Substitutions in a minibinder against a Tulasnella DRBM domain-containing protein

The target is a DRBM domain-containing protein from Tulasnella sp. JGI-2019a.

Target sequence: MSQDLIKRYAVTLNNHKQKGRVDFTTVQVPDGLRHKESWTVTIKFTYARNADNEEVAPFFEVGHGATKGKALTAASFLALRTLGYIPPNTHEPESEGEIS

Starting binder: MITLKEMRRRRGGRPLTREDRETIERDAALLMRAAIKIIREGPPSVSLEEKVRIVLRMMEEIMEAEGLDPEEARVFRRFFERKLRRFLRRMRRQ

Here is the predicted structure of the unmutated complex.
């Protein structure tokens, strides 16, 4: 049940954008071999307010995953944690490129 | 200190000023931090050469998504590539 909520990080980040708390551009780059799909997603934040409603300096987040969606979710998770919208000890979602 | 988006809005079609170039270069420096992360933290199965191609493609995609005109793109690319070359030289001297 909680893992299904983790997969909603990209939606959550976009909700913050719709509410005017963040503004960002997303770029998706394939980083795998033809027979093994892999993606890097970079999110550039041009404007953001953290969970304390403080404006933060522009920054980037990078996520990796076996699909565009998983890579985007990973990048979105990192952004939300950095901005304080999720607890700092929340575990990063799984991606194919993850080796642990 | 203004963002690249604000600088571009204020600039319209006029030639780039020194302040405009500095704004572009600041944004390229931010992207360079992401590029370093990709190179250092990316999968070990991906060669350094492939990681460099990935970050250069990322740079081109970001410039296109931001809508940079050719003059703005030239400043961004020159600065980013210079920083990337410096980073790669420092890695090789370890």
């Amino acid at each position: 049940m909680s893992q299904d909520l983790i997969k909603r990080y990209a939606v959550t980040l976009n909700n913050h954008k719709q509410k005017g708390r963040v503004d960002f551009t997303t770029v998706q780059v394939p980083d795998g071999l033809r027979h093994k799909e892999s993606w890097t997603v970079t999110i550039k934040f041009t404007y953001a307010r953290n969970a304390d409603n403080e404006e933060v300096a522009p920054f980037f987040e990078v996520g990796h995953g076996a699909t565009k969606g998983k890579a985007l979710t990973a990048a979105s998770f990192l952004a939300l944690r950095t901005l304080g919208y999720i607890p700092p000890n929340t575990h990063e979602p799984e991606s194919e490129g993850e080796i642990s | 200190m203004i963002t690249l988006k604000e600088m571009r809005r204020r600039r319209g079609g006029r030639p780039l000023t020194r302040e405009d170039r500095e704004t572009i270069e600041r944004d390229a420096a931010l992207l360079m931090r992401a590029a370093i992360k990709i190179i250092r933290e990316g999968p070990p199965s991906v060669s350094l050469e492939e990681k460099v191609r990935i970050v250069l493609r990322m740079m081109e995609e970001i410039m296109e998504a931001e809508g940079l005109d050719p003059e703005e793109a030239r400043v961004f690319r020159r600065f980013f590539e210079r920083k990337l070359r410096r980073f790669l030289r420092r890695m090789r001297r370890q």

All structures and binding changes here are computed predictions, and none has been confirmed by measurement.

Step 1. E61L replaces a glutamate in the binder's third helix that rests against V27, on a strand of the target. The substitution makes for a better predicted binder and becomes the baseline. Leucine keeps the same partner, so the likely benefit is chemical: a hydrocarbon side chain suits valine better than a carboxylate, which is costly to shield from water.

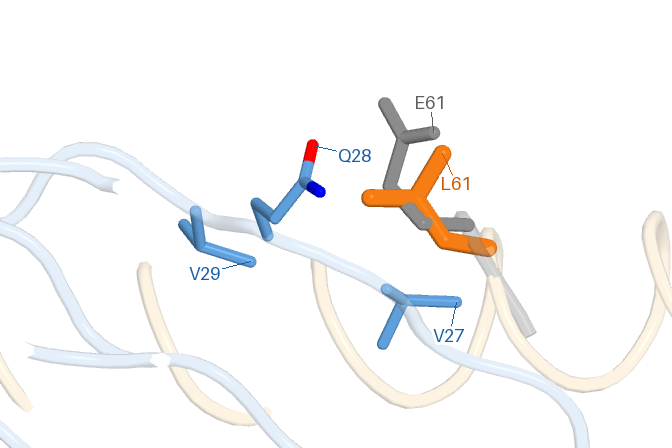
E61L beside target V27, Q28 and V29, with the old side chain in gray, the new one in orange and target residues in blue. The close-ups each come from a single predicted structure, whose polar contacts are dashed; the text follows the consensus of the predictions, so the two can differ.

Step 2. V46L changes a binder loop residue that only grazes target D31. The computed binding call is a gain, and V46L joins the baseline. Leucine now lies against D31, while binder P43 picks up target H64 and binder I54 picks up target T40. The extra reach probably helps seat the loop and its surroundings on the target.

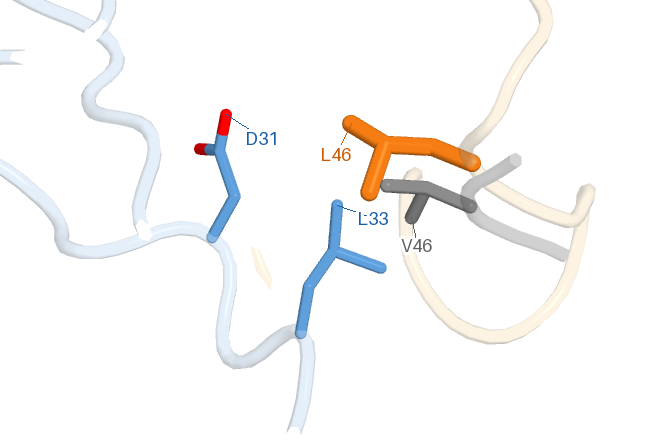
V46L with target D31 and L33.

Step 3. R33K alters a second-helix residue with no persistent target contact. With it included, the binder is predicted to track the baseline closely, and R33 stays. Lysine finds no partner either, although binder L30 adds a contact with target F59. Exchanging positive side chains away from the interface seems to matter little.

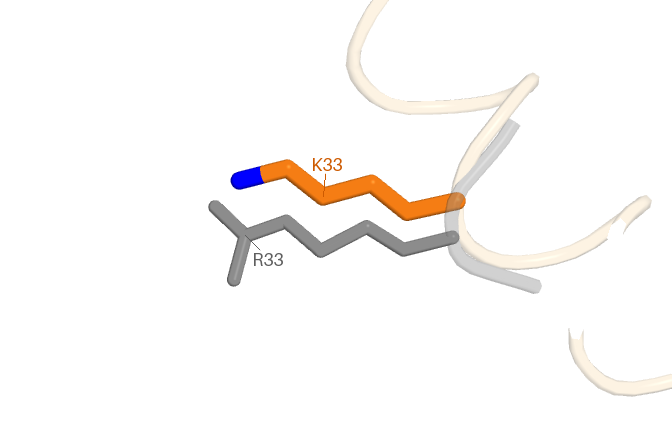
R33K, with no target residue near enough to be drawn.

Step 4. M58L replaces a third-helix methionine that leans on target T42. Against the target, this makes for a worse binder in the model, so methionine is kept. Leucine still meets T42, leaving the loss unexplained by the contacts. Methionine's flexible, unbranched chain may simply fit the space better.

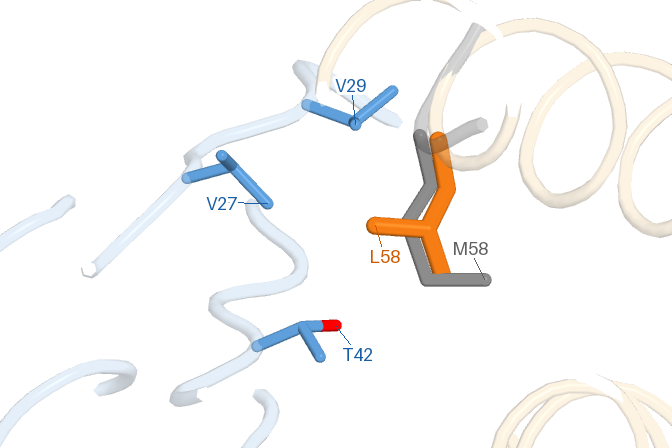
M58L with target V27, V29 and T42.

Step 5. K5R changes the first-helix lysine that forms a salt bridge with target D23. The predicted binding call is no change, and the baseline keeps K5. Arginine forms the same bridge, which suggests that the two positive groups are interchangeable here.

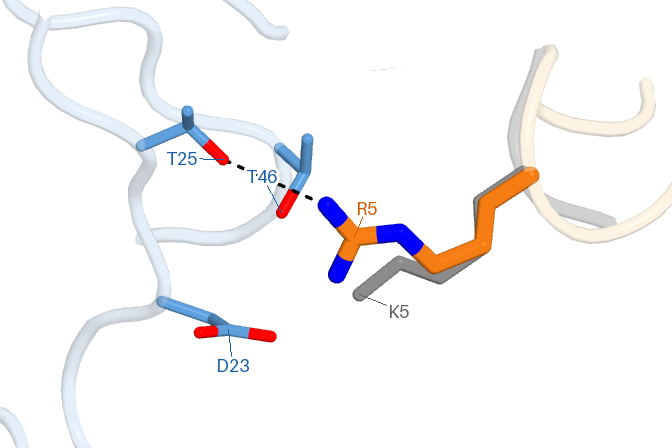
K5R with target D23, T25 and T46.

Step 6. I54L acts on a third-helix residue in contact with target V29, D31 and T40. A binder carrying it is expected to underperform the baseline, and it is set aside. Leucine touches the same residues, so the contacts give no reason. One possibility is that this site prefers a side chain that branches next to the backbone, as isoleucine does.

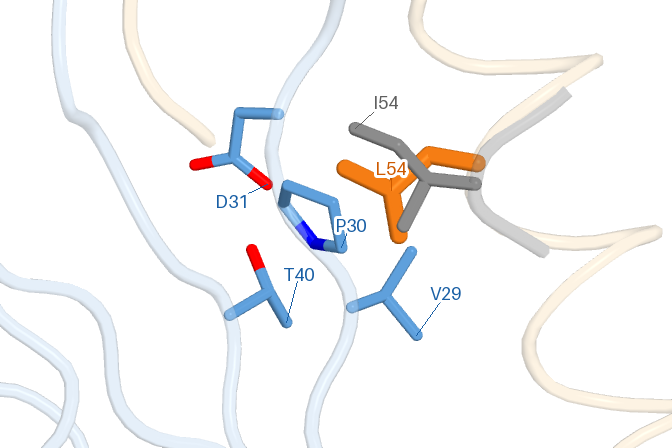
I54L with target V29, P30, D31 and T40.

Step 7. A34Y substitutes a second-helix alanine that sits against target F60. It makes for a much worse predicted binder and is dropped. The model gives no reliable bound arrangement, so new contacts cannot be assigned. Alanine probably lets the helix approach F60 closely, leaving no room for a tyrosine ring.

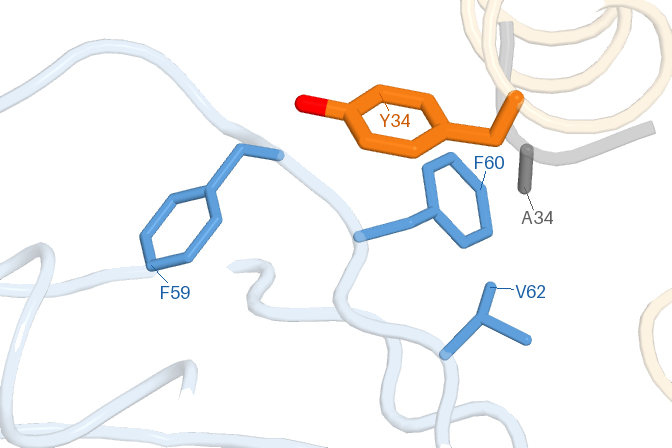
A34Y with target F59, F60 and V62.

Step 8. L61W revisits the binder leucine that covers target V27. The computed call is a large loss, and leucine remains. Tryptophan still touches V27, so that contact alone does not account for the result. Taken with step 1, it suggests that the site rewards a moderate aliphatic group but accommodates a broad, rigid ring poorly.

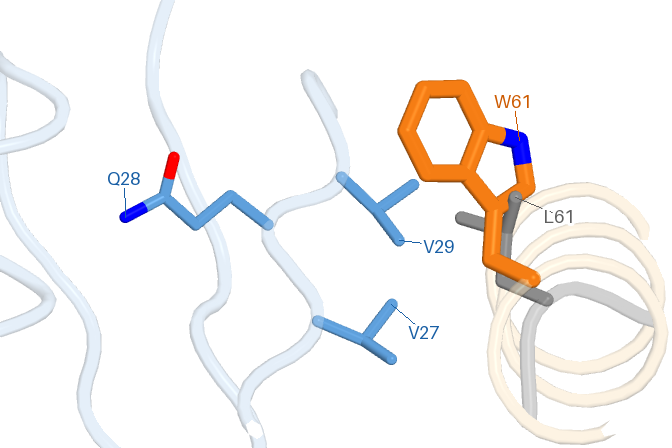
L61W with target V27, Q28 and V29.

Step 9. E66H replaces the third-helix glutamate that lies along target K44 and forms a salt bridge with it. With this substitution, the binder is predicted to fall far short of the baseline, which keeps E66. Histidine touches K44 and hydrogen-bonds to it, and binder I62 also reaches that lysine. The salt bridge is gone, however, and these neutral contacts apparently cannot replace the charge pairing.

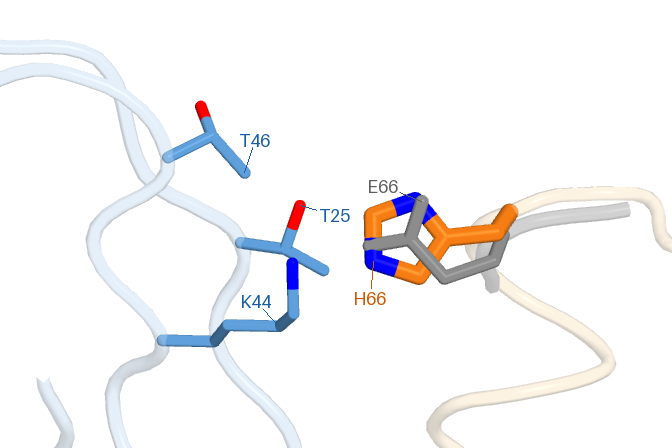
E66H with target T25, K44 and T46.

Step 10. E41R reverses the charge of a second-helix residue that has no lasting hold on the target. Predicted binding is essentially unchanged, and the substitution is not adopted. Arginine gains no steady partner. Elsewhere, the bridge from binder K5 to target D23 disappears without an evident penalty, hinting that it contributes little.

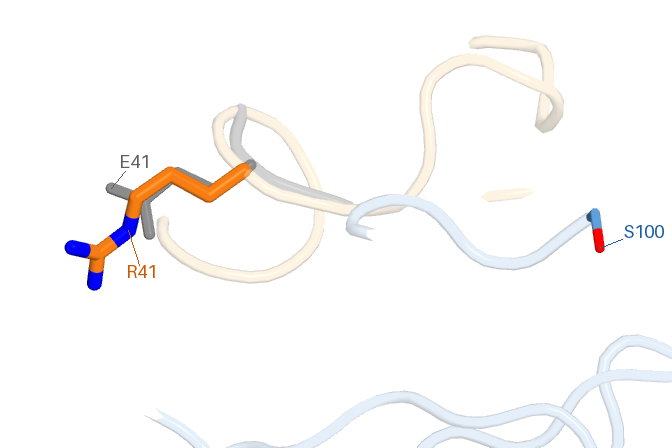
E41R with target S100.

Step 11. I38H changes a second-helix isoleucine nestled against target T40, V62 and H64. The modelled binding call is a large loss, so isoleucine stays. Histidine retains only V62. A flat, polar ring is probably a poor match for a patch that the compact, branched isoleucine fills well.

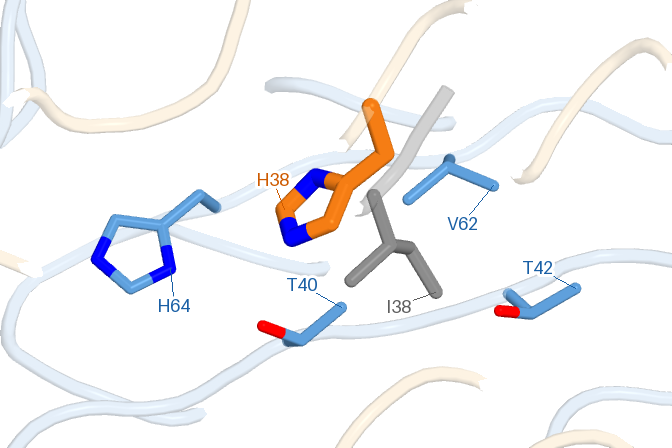
I38H with target T40, T42, V62 and H64.

Step 12. E66L puts a hydrocarbon side chain in place of the glutamate paired with target K44. A binder that includes it is expected to underperform the baseline badly, and it is discarded. No dependable docked structure emerges. Leucine could in principle lie along the lysine's carbon chain, but it offers nothing to the charged tip, which again points to a need for the carboxylate.

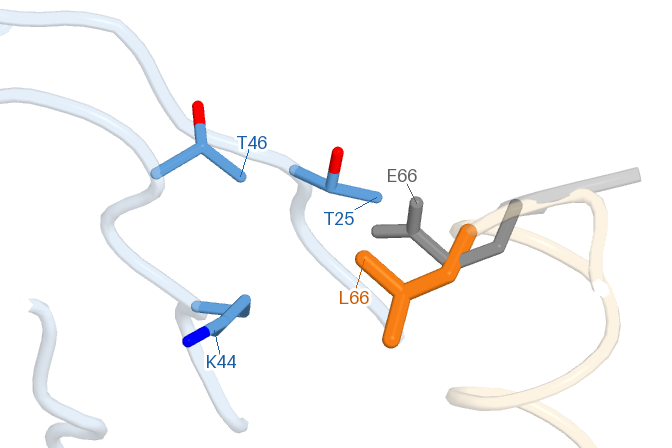
E66L with target T25, K44 and T46.

Step 13. I38M returns to the binder isoleucine that spans target T40, V62 and H64. It makes for a far worse binder in the prediction and is not kept. Methionine merely brushes T40 and loses the other partners. Since both a polar ring and a flexible nonpolar chain do poorly, isoleucine's shape seems to matter beyond its hydrophobicity.

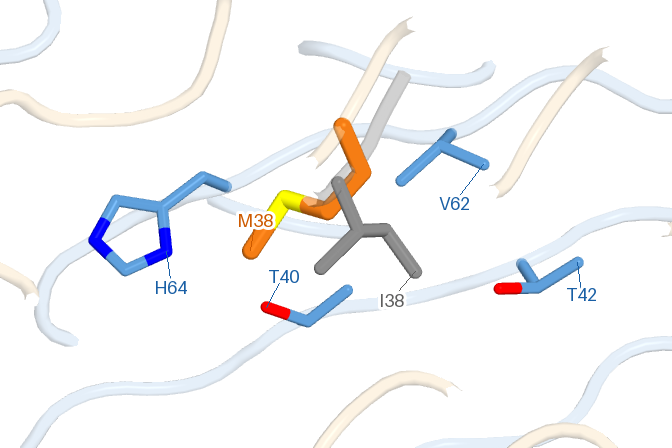
I38M with target T40, T42, V62 and H64.

Step 14. E41M tries a nonpolar residue in place of a binder glutamate with no steady target partner. The computed call is no change, and E41 is retained. Methionine does not engage the target either. Negative, positive and nonpolar side chains all fare alike, as would be expected outside the working interface.

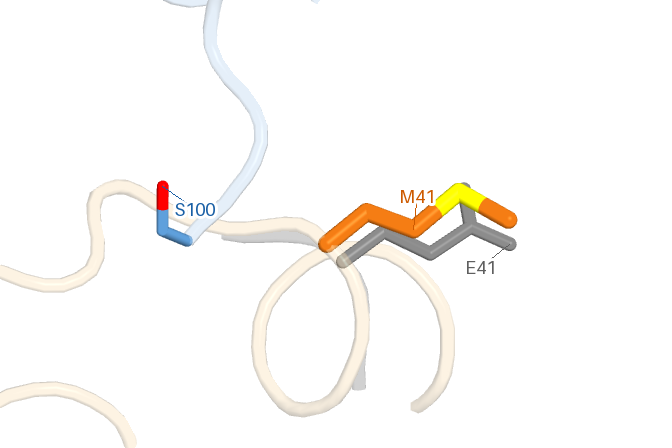
E41M with target S100.

Step 15. P43S replaces the binder loop proline that rests on target H64. With serine there, the binder is predicted to underperform the baseline, so proline stays. Serine makes no persistent target contact. The loss may reflect both the missing ring against H64 and a looser loop, since proline restricts backbone motion.

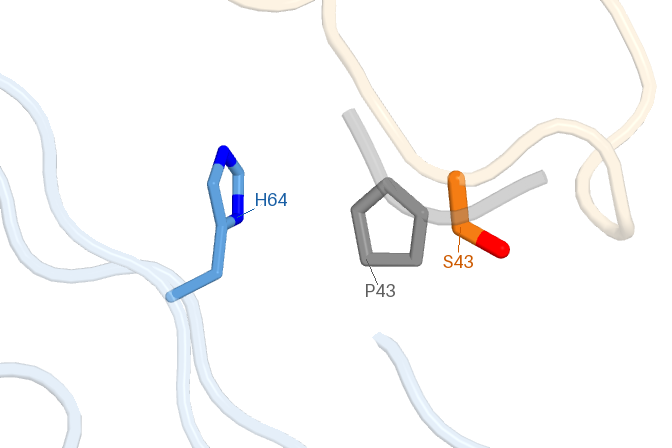
P43S with target H64.

Step 16. I54T changes the binder isoleucine that touches target V29, D31 and T40. Against the target, it makes for a better predicted binder and enters the baseline. Threonine keeps V29 and T40 and forms a hydrogen bond to D31, while binder E50 gains contact with target G32. Unlike leucine, threonine preserves the branch next to the backbone, and its hydroxyl probably suits the boundary between nonpolar strand surface and acidic loop.

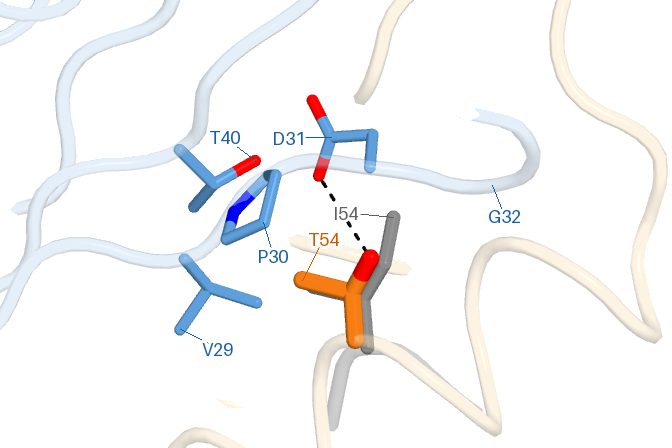
I54T with target V29, P30, D31, G32 and T40.

Step 17. E66R places a positive charge where the binder's glutamate pairs with target K44. The predicted binding call is a large loss, and glutamate is kept. The model cannot settle on a trustworthy complex. Repulsion from K44 is plausible, but histidine and leucine also do very poorly, so the missing negative charge is the likeliest common cause.

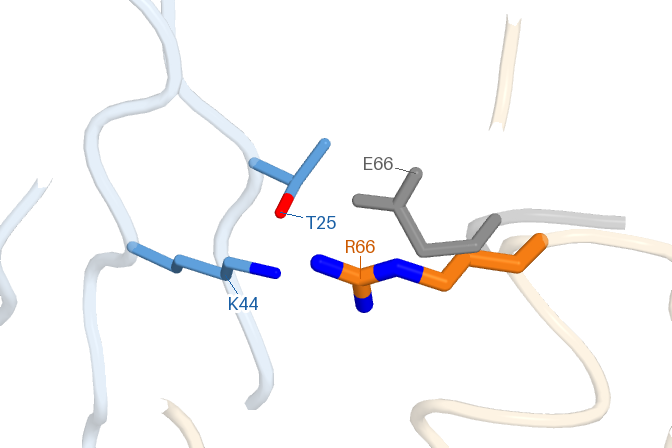
E66R with target T25 and K44.

Step 18. E50F replaces a third-helix glutamate that touches target G32 and forms a salt bridge with target K36. The resulting binder is expected to trail the baseline, and E50 stays. Phenylalanine lies against target D31 instead, and binder T54 loses both its hydrogen bond to D31 and its contact with target T40. The ring appears to give up a charge pair while also disturbing its neighbor.

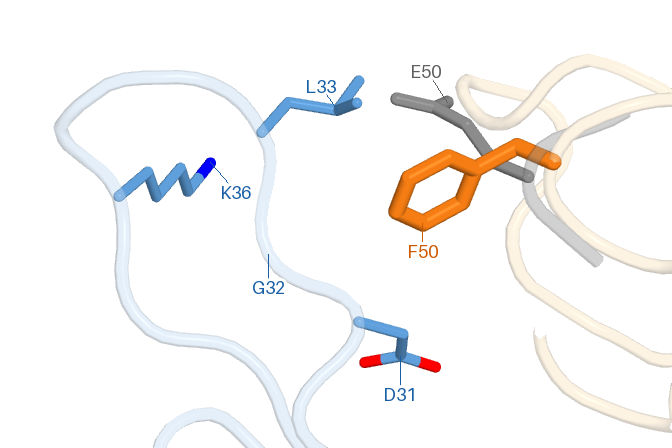
E50F with target D31, G32, L33 and K36.

The best design overall carries V46L/I54T/E61L. It is predicted to bind far better than the starting design, with a confidently modelled interface.

Final binder: MITLKEMRRRRGGRPLTREDRETIERDAALLMRAAIKIIREGPPSLSLEEKVRTVLRMMELIMEAEGLDPEEARVFRRFFERKLRRFLRRMRRQ

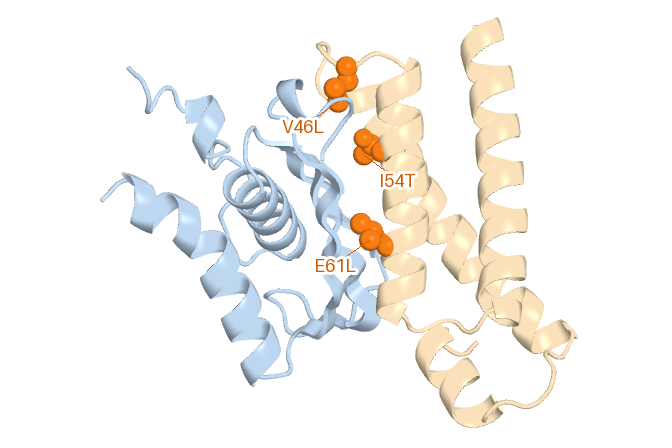
The final complex, with the target in pale blue, the binder in pale orange and the side chains that differ from the start as orange spheres.

The predictions favor a binder that covers the target's strands with closely fitted, mostly nonpolar side chains. On the binder, that means leucine at 61 against target V27, methionine at 58 against T42, isoleucine at 38 against T40 and V62, and a small alanine at 34 against F60. Binder L30, L31, R57 and I62 extend this surface, though they remain untested. Toward the target's D31 loop, the preferred binder residues are threonine at 54 for its hydrogen bond and leucine at 46 for its reach, with proline at 43 resting on target H64 nearby.

Among the charges, the clearest predicted requirement is binder E66 opposite target K44, and binder E50 opposite target K36 is also worth keeping. The bridges from binder D27 to target K44 and from binder K37 to target E61 persist but are untested. Binder positions 5, 33 and 41 tolerate the substitutions tried without a predicted gain. The models argue against large rings at binder positions 34, 50 and 61 and against removing the acid at 66. They also discourage seemingly conservative hydrophobic swaps at 38, 54 and 58, where side-chain shape appears to count.